Editing a minibinder against ribosomal RNA large subunit methyltransferase H

The target is ribosomal RNA large subunit methyltransferase H, from Bacillota.

Target sequence: MMHVHLIYVGEFSANYFAGAQSEYEKRLSGFAKVVSHPIKESPLPEKPAGGAIALALEKEATQILDVLGKLSACYKMSLCIEGRELSSLGLAQLMEDLPHQGYSSVAFAIGSSYGLSDRVVSACDRQLSFSKMTFPHQLMRVILTEQIYRAFSINAGRAYHK

Starting binder, the first working design: GLEGAFEEFQERMRAILEEMRELAQDPDSEVPEVFGKLIDLLELNQEFSAVLDAGGPSDELKAAFRAFTAEMSREVEEILTQ

Folding the sequences together gives this model.
């Protein structure tokens, strides 16, 4: 069974997002072992200076890289607006190929509303995007989890059609 | 043309957004019903983005697409955080 690592910065501030996340994690658990790695968000004032943002991102990066560095046989993806867009079918194909490429796990890193440090992005195998539509990072976490569930569902259906 | 396809895309996006709004306001709706509409918006946006890239759009049309996309994202956020 594939292990799916969700590495995310911050906590849900809206009960709806937390409830939605729980619903999709439950659905995903039928296909994969889901492991959550919460990262403490570095507090920033409203409209922070660029230097403060960089420091916050670097503190978060240290924690994220510590998690990633402990994972063996793991394909690592960062969720970035600048990433290559993948359709649900594209993600399903990527996920199906991973075991054949020697991976037993996959990790998805999701930054704060200010994104991810370049160090984290450079440590990942791929930058991933689902759409040109942009959302708060909390909602992007739920969307990611739904898309992973959908990818496994597609692959289960594809095996049926063969 | 490409401009006509963009207008049709906008109409379809707005229709889905209103369905999403109605579901989100219904206390009996389930999470997958609401998120299903959100995913429909993401997929339609991605499909049109591919059409746009293939069609060689003007800078004006690219800007209109980005502005519309940003508008849709804000409305989705408003719906889910009310």
């Amino acid at each position: 069974m594939m292990h799916v690592h969700l590495i995310y910065v911050g906590e849900f501030s809206a009960n709806y997002f937390a409830g939605a996340q729980s619903e999709y994690e439950k659905r995903l658990s039928g296909f994969a072992k889901v492991v959550s790695h919460p990262i403490k968000e570095s507090p920033l004032p409203e409209k922070p200076a660029g230097g403060a943002i960089a420091l916050a991102l670097e503190k978060e990066a240290t924690q994220i890289l510590d998690v990633l560095g402990k994972l063996s046989a793991c394909y690592k993806m960062s969720l970035c607006i600048e990433g290559r867009e993948l359709s649900s079918l594209g993600l399903a194909q990527l996920m199906e190929d991973l075991p054949h490429q020697g991976y037993s796990s996959v990790a998805f890193a999701i930054g704060s509303s200010y994104g991810l440090s370049d160090r984290v992005v450079s440590a990942c195998d791929r930058q991933l995007s689902f759409s040109k539509m942009t959302f708060p990072h909390q909602l992007m976490r739920v969307i990611l989890t739904e898309q992973i569930y959908r990818a496994f569902s597609i692959n289960a259906g594809r095996a049926y059609h063969k | 043309g490409l401009e006509g396809a963009f207008e049709e895309f906008q109409e379809r996006m707005r229709a889905i957004l209103e369905e999403m709004r109605e579901l989100a306001q219904d206390p009996d709706s389930e999470v997958p019903e609401v998120f299903g509409k959100l995913i429909d918006l993401l997929e339609l946006n991605q499909e049109f983005s591919a059409v746009l890239d293939a069609g060689g759009p003007s800078d004006e049309l690219k800007a209109a697409f980005r502005a519309f996309t940003a508008e849709m994202s804000r409305e989705v956020e408003e719906i889910l955080t009310q």

Nothing here is measured in a lab: every structure and every outcome is a computer prediction.

Step 1. Is S73L predicted to weaken or strengthen the binder's association with the target? Result: It weakens it greatly, and the edit is dropped. The binder's S73, on helix 3, hydrogen-bonds to the backbone of target T134 and rests against F135. Leucine touches target T134, F135 and P136 but cannot make that bond, and binder V76 loses contact with target F135. The larger side chain probably crowds a close fit.

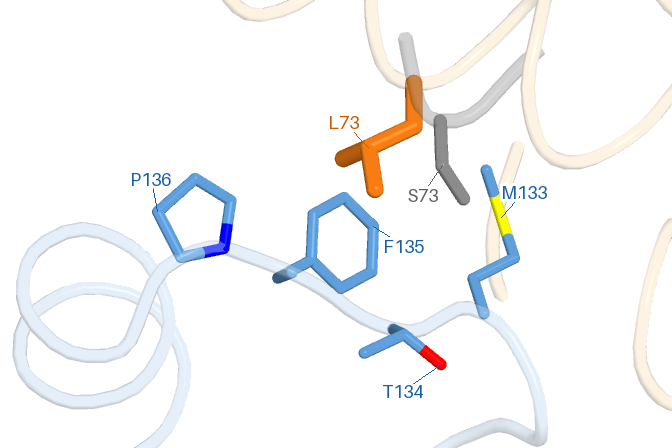
S73L with target M133, T134, F135 and P136, showing the old side chain in gray, the new one in orange and the target's residues in blue. The close-ups each come from a single predicted structure, whose polar contacts are dashed; only those that persist from model to model count as bonds in the text.

Step 2. Which label fits the predicted effect of L42Y: beneficial, detrimental or neutral? Result: Severely detrimental, so L42 stays. This leucine on binder helix 2 lies against target S131, M133, F135 and I143, a mostly hydrophobic patch. Tyrosine cannot be placed reliably, so its contacts are unknown. Its ring and polar hydroxyl may be too much for the site.

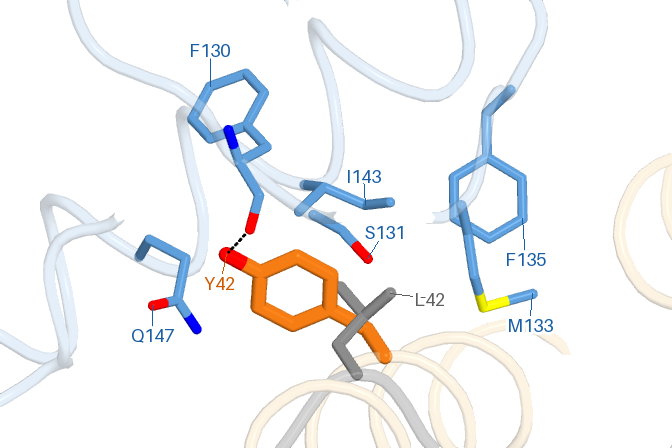
L42Y beside target S131, M133, F135 and I143.

Step 3. Is P32K computed to be affinity-enhancing, affinity-reducing or neutral? Result: Affinity-reducing, and it is not kept. P32, early in binder helix 2, leans on target E23 and R27. Lysine gives up that packing and brings its positive charge close to target R27, so repulsion is a plausible part of the cost.

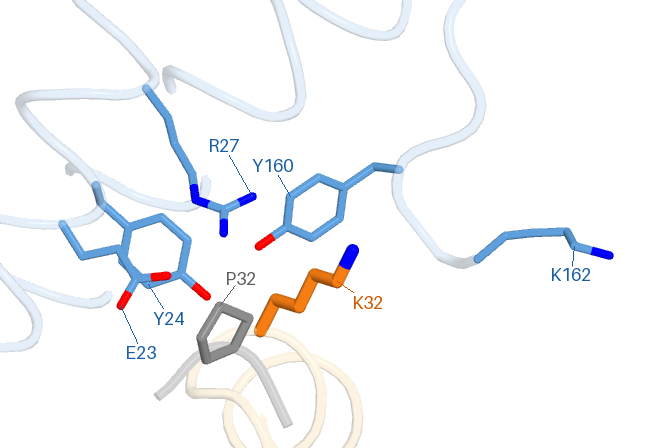
P32K near target E23, Y24 and R27.

Step 4. Suppose you need a binder at least as good as the working design. Is Q46H predicted to clear that bar? Result: Yes, it roughly matches it, though Q46 is retained. From binder helix 2, glutamine hydrogen-bonds to the target backbone at L86 and F130. Histidine instead touches and hydrogen-bonds to target E85. One polar attachment seems to stand in for the other.

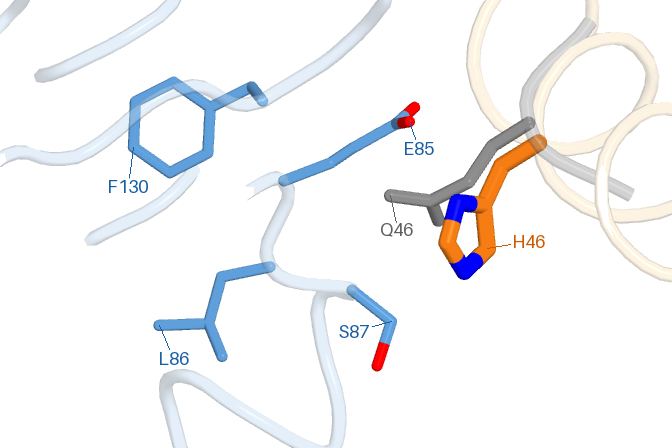
Q46H with target E85, L86, S87 and F130.

Step 5. Were the binder to carry L38K/L41F, how would it be expected to fare? Result: Likely far worse than the working design, so both edits are dropped. On binder helix 2, L38 meets target F135 and I143, while L41 only grazes target M133. Neither replacement has a dependable modelled position. Putting a charged lysine against hydrophobic residues is a likely problem, but the effects of the edits cannot be separated.

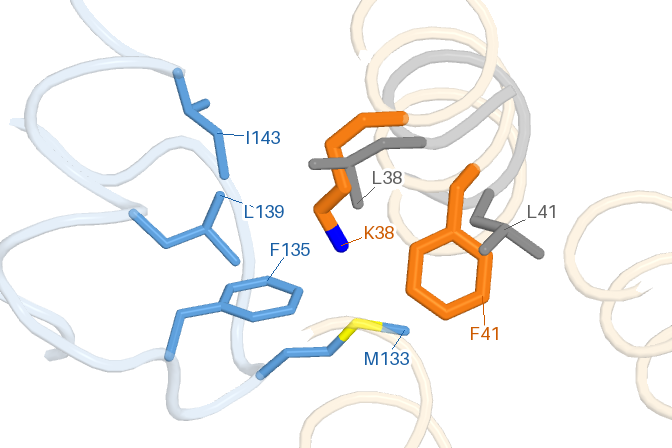
L38K/L41F with target M133, F135, L139 and I143.

Step 6. Does D28K/T69N weaken or strengthen the modelled association? Result: It strengthens it, and both edits enter the working design. Binder position 28, in a loop, has no lasting target contact as either aspartate or lysine. Position 69, on binder helix 3, touches target M133 before and after. The new contact is elsewhere, between binder F65 and target K132. Helix 3 may settle better against this target loop, though neither edit alone can be credited.

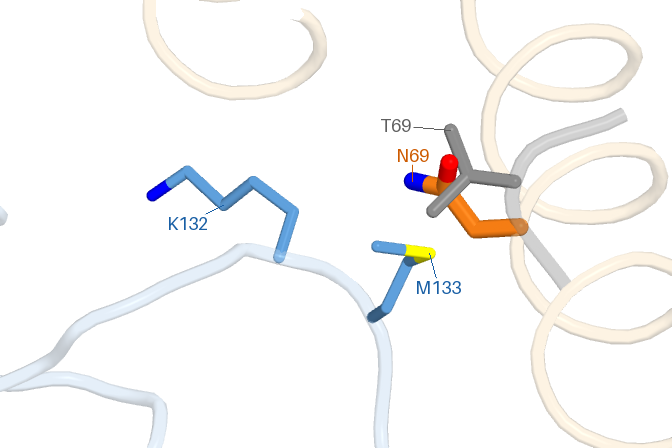
T69N beside target K132 and M133.

Step 7. Is L42I predicted to be beneficial, detrimental or neutral? Result: Beneficial, and it is carried forward. Isoleucine keeps leucine's contacts with target S131, F135 and I143 but leaves M133. Binder N69 now reaches target K132, while binder E43 loses a hydrogen bond to target S88. The contacts do not clearly explain the gain. Isoleucine is equal in size but branches nearer the backbone, a shape that may suit the patch better.

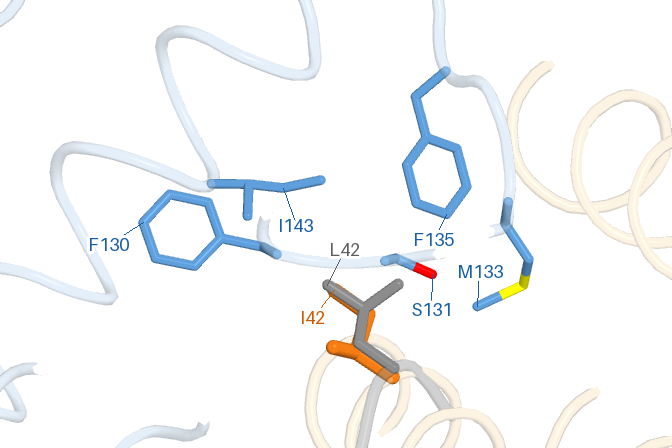
L42I among target S131, M133, F135 and I143.

Step 8. Would you classify S49A/N69G as enhancing, reducing or neutral for predicted affinity? Result: Reducing, so neither edit is kept. S49, on binder helix 2, only brushes target E85 and K132, and alanine makes no persistent contact. Binder N69 rests against target K132 and M133, whereas glycine scarcely reaches M133. Binder Q46 also loses its bond to the target L86 backbone, and binder F65 leaves target K132. Glycine may cost both packing and helix stability, but S49A could share the blame.

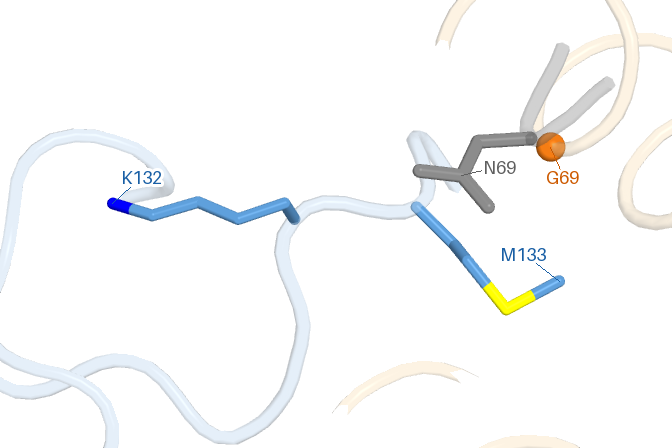
N69G with target K132 and M133.

Step 9. Is N69R predicted to bind at least as well as the working design? Result: No, it falls short, and N69 stays. Arginine touches target K132 and M133, as asparagine does, but binder M13 loses target M133 and binder F65 loses target K132. A long, positive side chain beside the target's lysine may unsettle the neighboring packing.

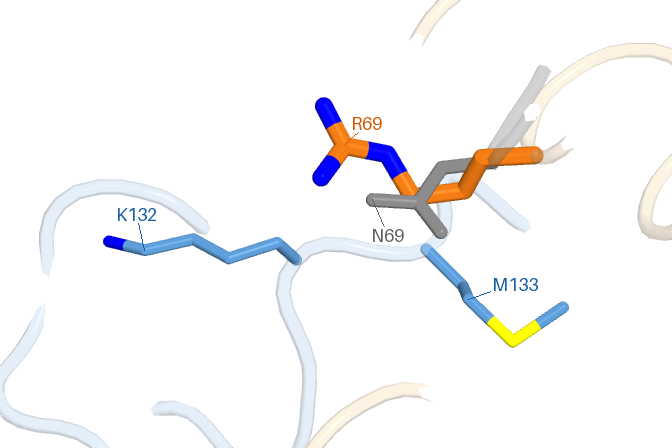
N69R next to target K132 and M133.

Step 10. How would a binder carrying I39E be expected to fare? Result: Likely on par with the working design, which keeps I39. On binder helix 2, isoleucine lies against target E146. Glutamate hydrogen-bonds to target S88 and Q147 and touches R150, but sits near the like charge of E146. Binder M72 gains contact with target M133, while binder I42 loses target F135. The gains and costs appear to cancel.

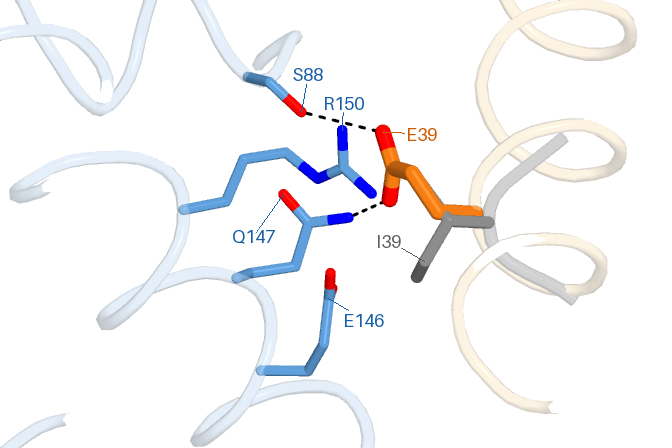
I39E with target S88, E146, Q147 and R150.

Step 11. Does P32E/N69Y weaken or strengthen the predicted association? Result: It weakens it sharply, and both edits are discarded. Binder P32 touches target R27 and K162, while glutamate keeps only R27 and forms a salt bridge with it. Tyrosine at binder position 69 still meets target K132 and M133. However, binder M13 loses target M133, and binder Q46 loses both its contact with target E85 and its bond to the L86 backbone. The bulky tyrosine may disturb this region, though either edit could be responsible. The new salt bridge does not rescue the pair.

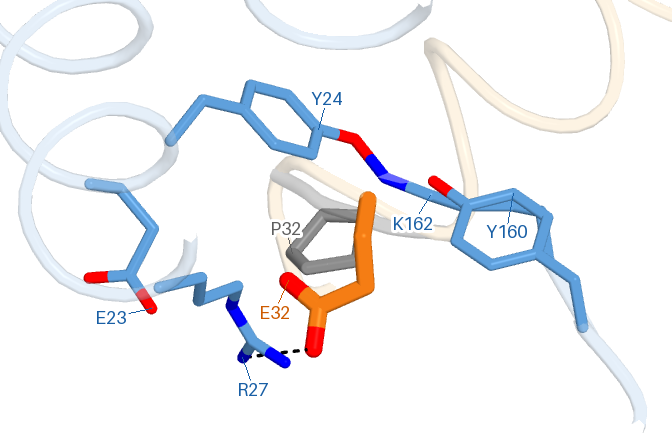
P32E near target E23, R27 and K162.

Step 12. Which label suits the computed effect of Q46N/S49K: beneficial, detrimental or neutral? Result: Detrimental, so the working design is unchanged. Asparagine at binder position 46 keeps the bond to the target F130 backbone but no longer reaches E85 or L86. Binder S49 skims target E85 and K132, and lysine skims only K132. Binder F65 and N69 both lose target K132, and binder M13 loses target M133. The shorter amide, the added positive charge near target K132, or both may be at fault.

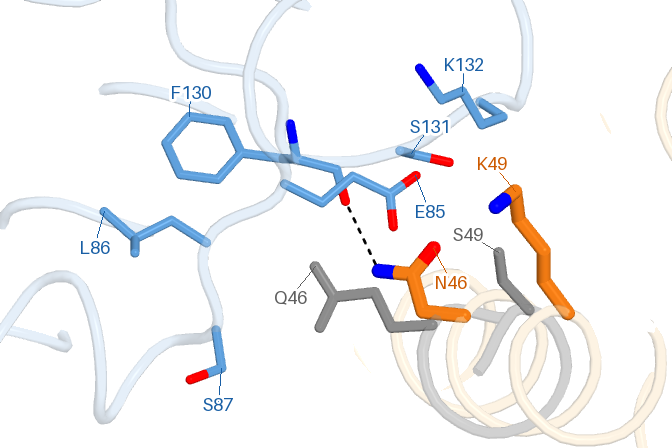
Q46N/S49K with target E85, L86, F130 and K132.

Step 13. Is P32V modelled as affinity-enhancing, affinity-reducing or neutral? Result: About neutral, and P32 remains. Proline contacts target R27 and K162, while valine contacts E23, Y24 and R27. Binder V31, F35 and L38 pick up target Y16, F17 and L139, respectively, and binder S73 loses target F135. Another compact, uncharged residue seems acceptable here, but the added contacts bring no clear advantage.

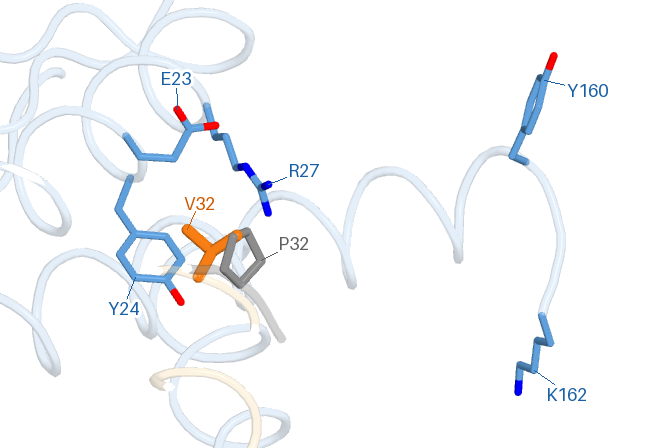
P32V beside target E23, Y24, R27 and K162.

Step 14. If the working design sets the bar, is E30W/S73Y expected to clear it? Result: No, it falls far short and is dropped. The binder's loop residue E30 has no stable target contact, and tryptophan only grazes target E23. Tyrosine at binder position 73 meets target T134, F135 and P136 but loses serine's backbone bond. Binder L38 gains target L139 and binder E43 bonds to target S88, while binder M13, Q46 and F65 lose target M133, E85 and K132, respectively. The resemblance to S73L suggests crowding, although E30W may contribute.

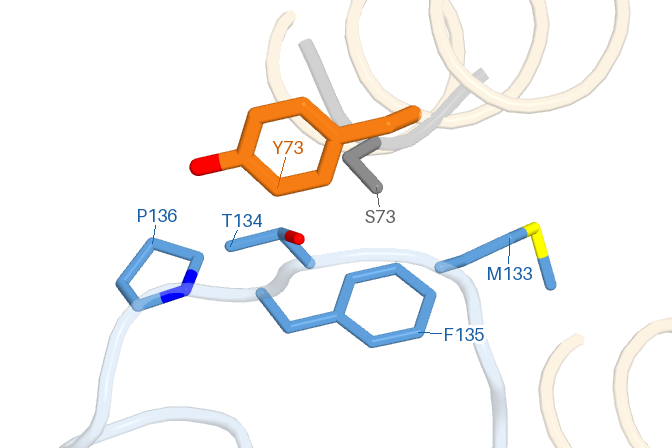
S73Y with target M133, T134, F135 and P136.

Step 15. Were the binder to carry N69S, how would it fare in the prediction? Result: Likely worse than the working design, so N69 is kept. Serine touches target M133 but lacks asparagine's contact with K132. Binder Q46 loses target E85, although binder D40 gains a salt bridge to target K162. Serine may be too short, and alongside N69R this suggests a preference for a medium-sized side chain.

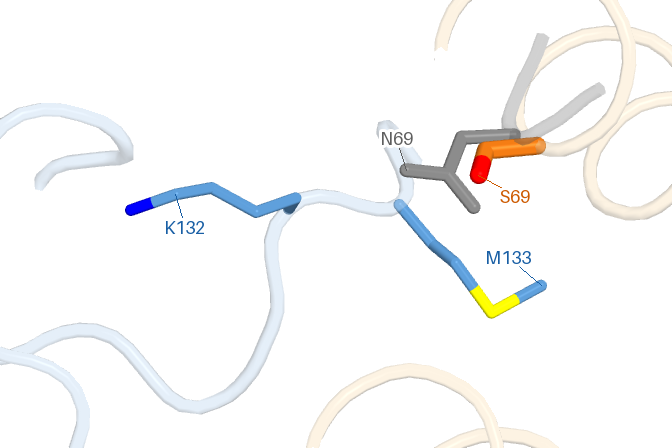
N69S beside target K132 and M133.

Step 16. Does S73A weaken or strengthen the computed association? Result: It strengthens it, and the edit joins the working design. Alanine gives up serine's bond to the target T134 backbone, keeps the contact with F135 and also nestles against M133 and T134. Binder M72 gains target M133. The hydrogen bond is evidently dispensable, which points to bulk as the likelier trouble with leucine and tyrosine. Alanine also favors helices and may let helix 3 sit closer.

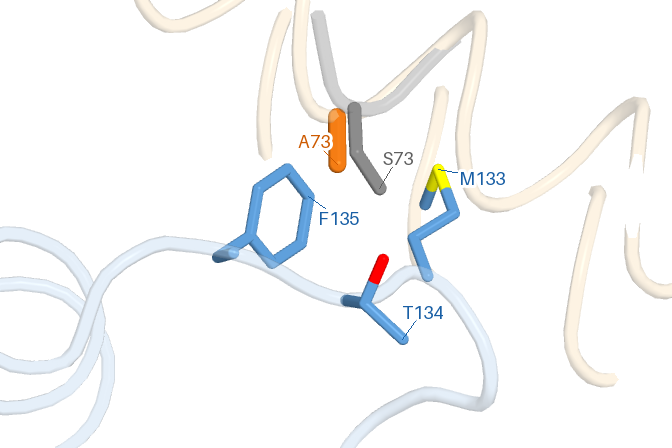
S73A with target M133, T134 and F135.

Step 17. Is the predicted effect of F35Y beneficial, detrimental or neutral? Result: Detrimental, so F35 stays. From binder helix 2, phenylalanine sits among target Y16, A20, Y24, L139 and V142, and tyrosine keeps all but Y16. Binder L80 also loses target Y16, while binder T81 gains it and binder E43 bonds to target S88. The added hydroxyl probably fits poorly in this largely hydrophobic pocket.

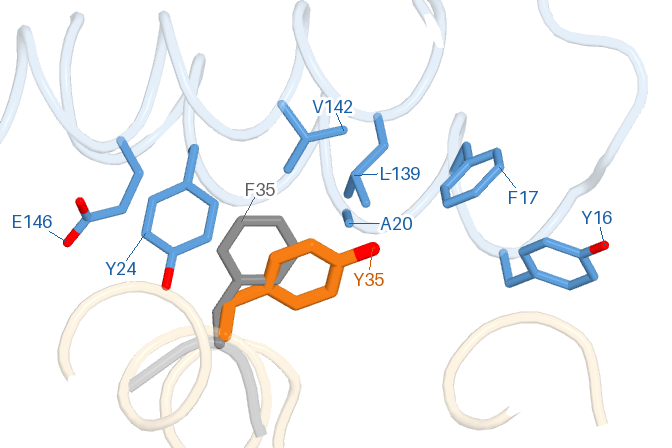
F35Y among target Y16, A20, Y24, L139 and V142.

The best design overall carries D28K/L42I/T69N/S73A. It is predicted to be far better than the starting binder, and its interface is modelled with confidence.

Final sequence: GLEGAFEEFQERMRAILEEMRELAQDPKSEVPEVFGKLIDLIELNQEFSAVLDAGGPSDELKAAFRAFNAEMAREVEEILTQ

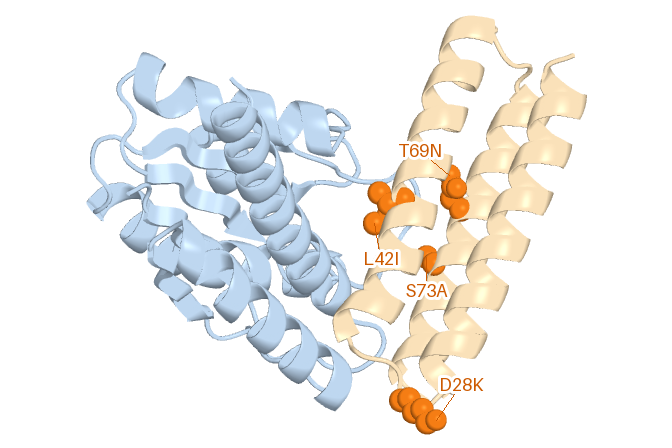
The whole final complex, with the target in pale blue, the binder in pale orange and the side chains changed by D28K/L42I/T69N/S73A as orange spheres.

For this target, the predictions favor a hydrophobic face built from binder helices 2 and 3. Binder F35 occupies the pocket around target Y24, L139 and V142, and binder L38 and I42 cover target F135 and I143. Phenylalanine is preferred to tyrosine at position 35, and isoleucine to leucine at 42. Binder V76 and L80 extend this face, though neither is tested by an edit.

Along the target loop from F130 to P136, the predictions favor a close fit. Binder position 73 does best with a small alanine, and position 69 with a medium-sized, uncharged asparagine, while binder M13, F65 and M72 add packing around target K132 and M133. Binder position 46 suits a polar residue with enough reach, either glutamine or histidine. Binder position 32 accepts proline or valine, and 39 accepts isoleucine or glutamate. Binder K28 is carried along with no separate evidence of benefit.

The predictions argue against bulk at binder position 73, tyrosine at 35 or 42, lysine at 32, and arginine or serine at 69. Lysine at 38, asparagine at 46, and glycine or tyrosine at 69 are also suspect, though each appears only alongside another edit.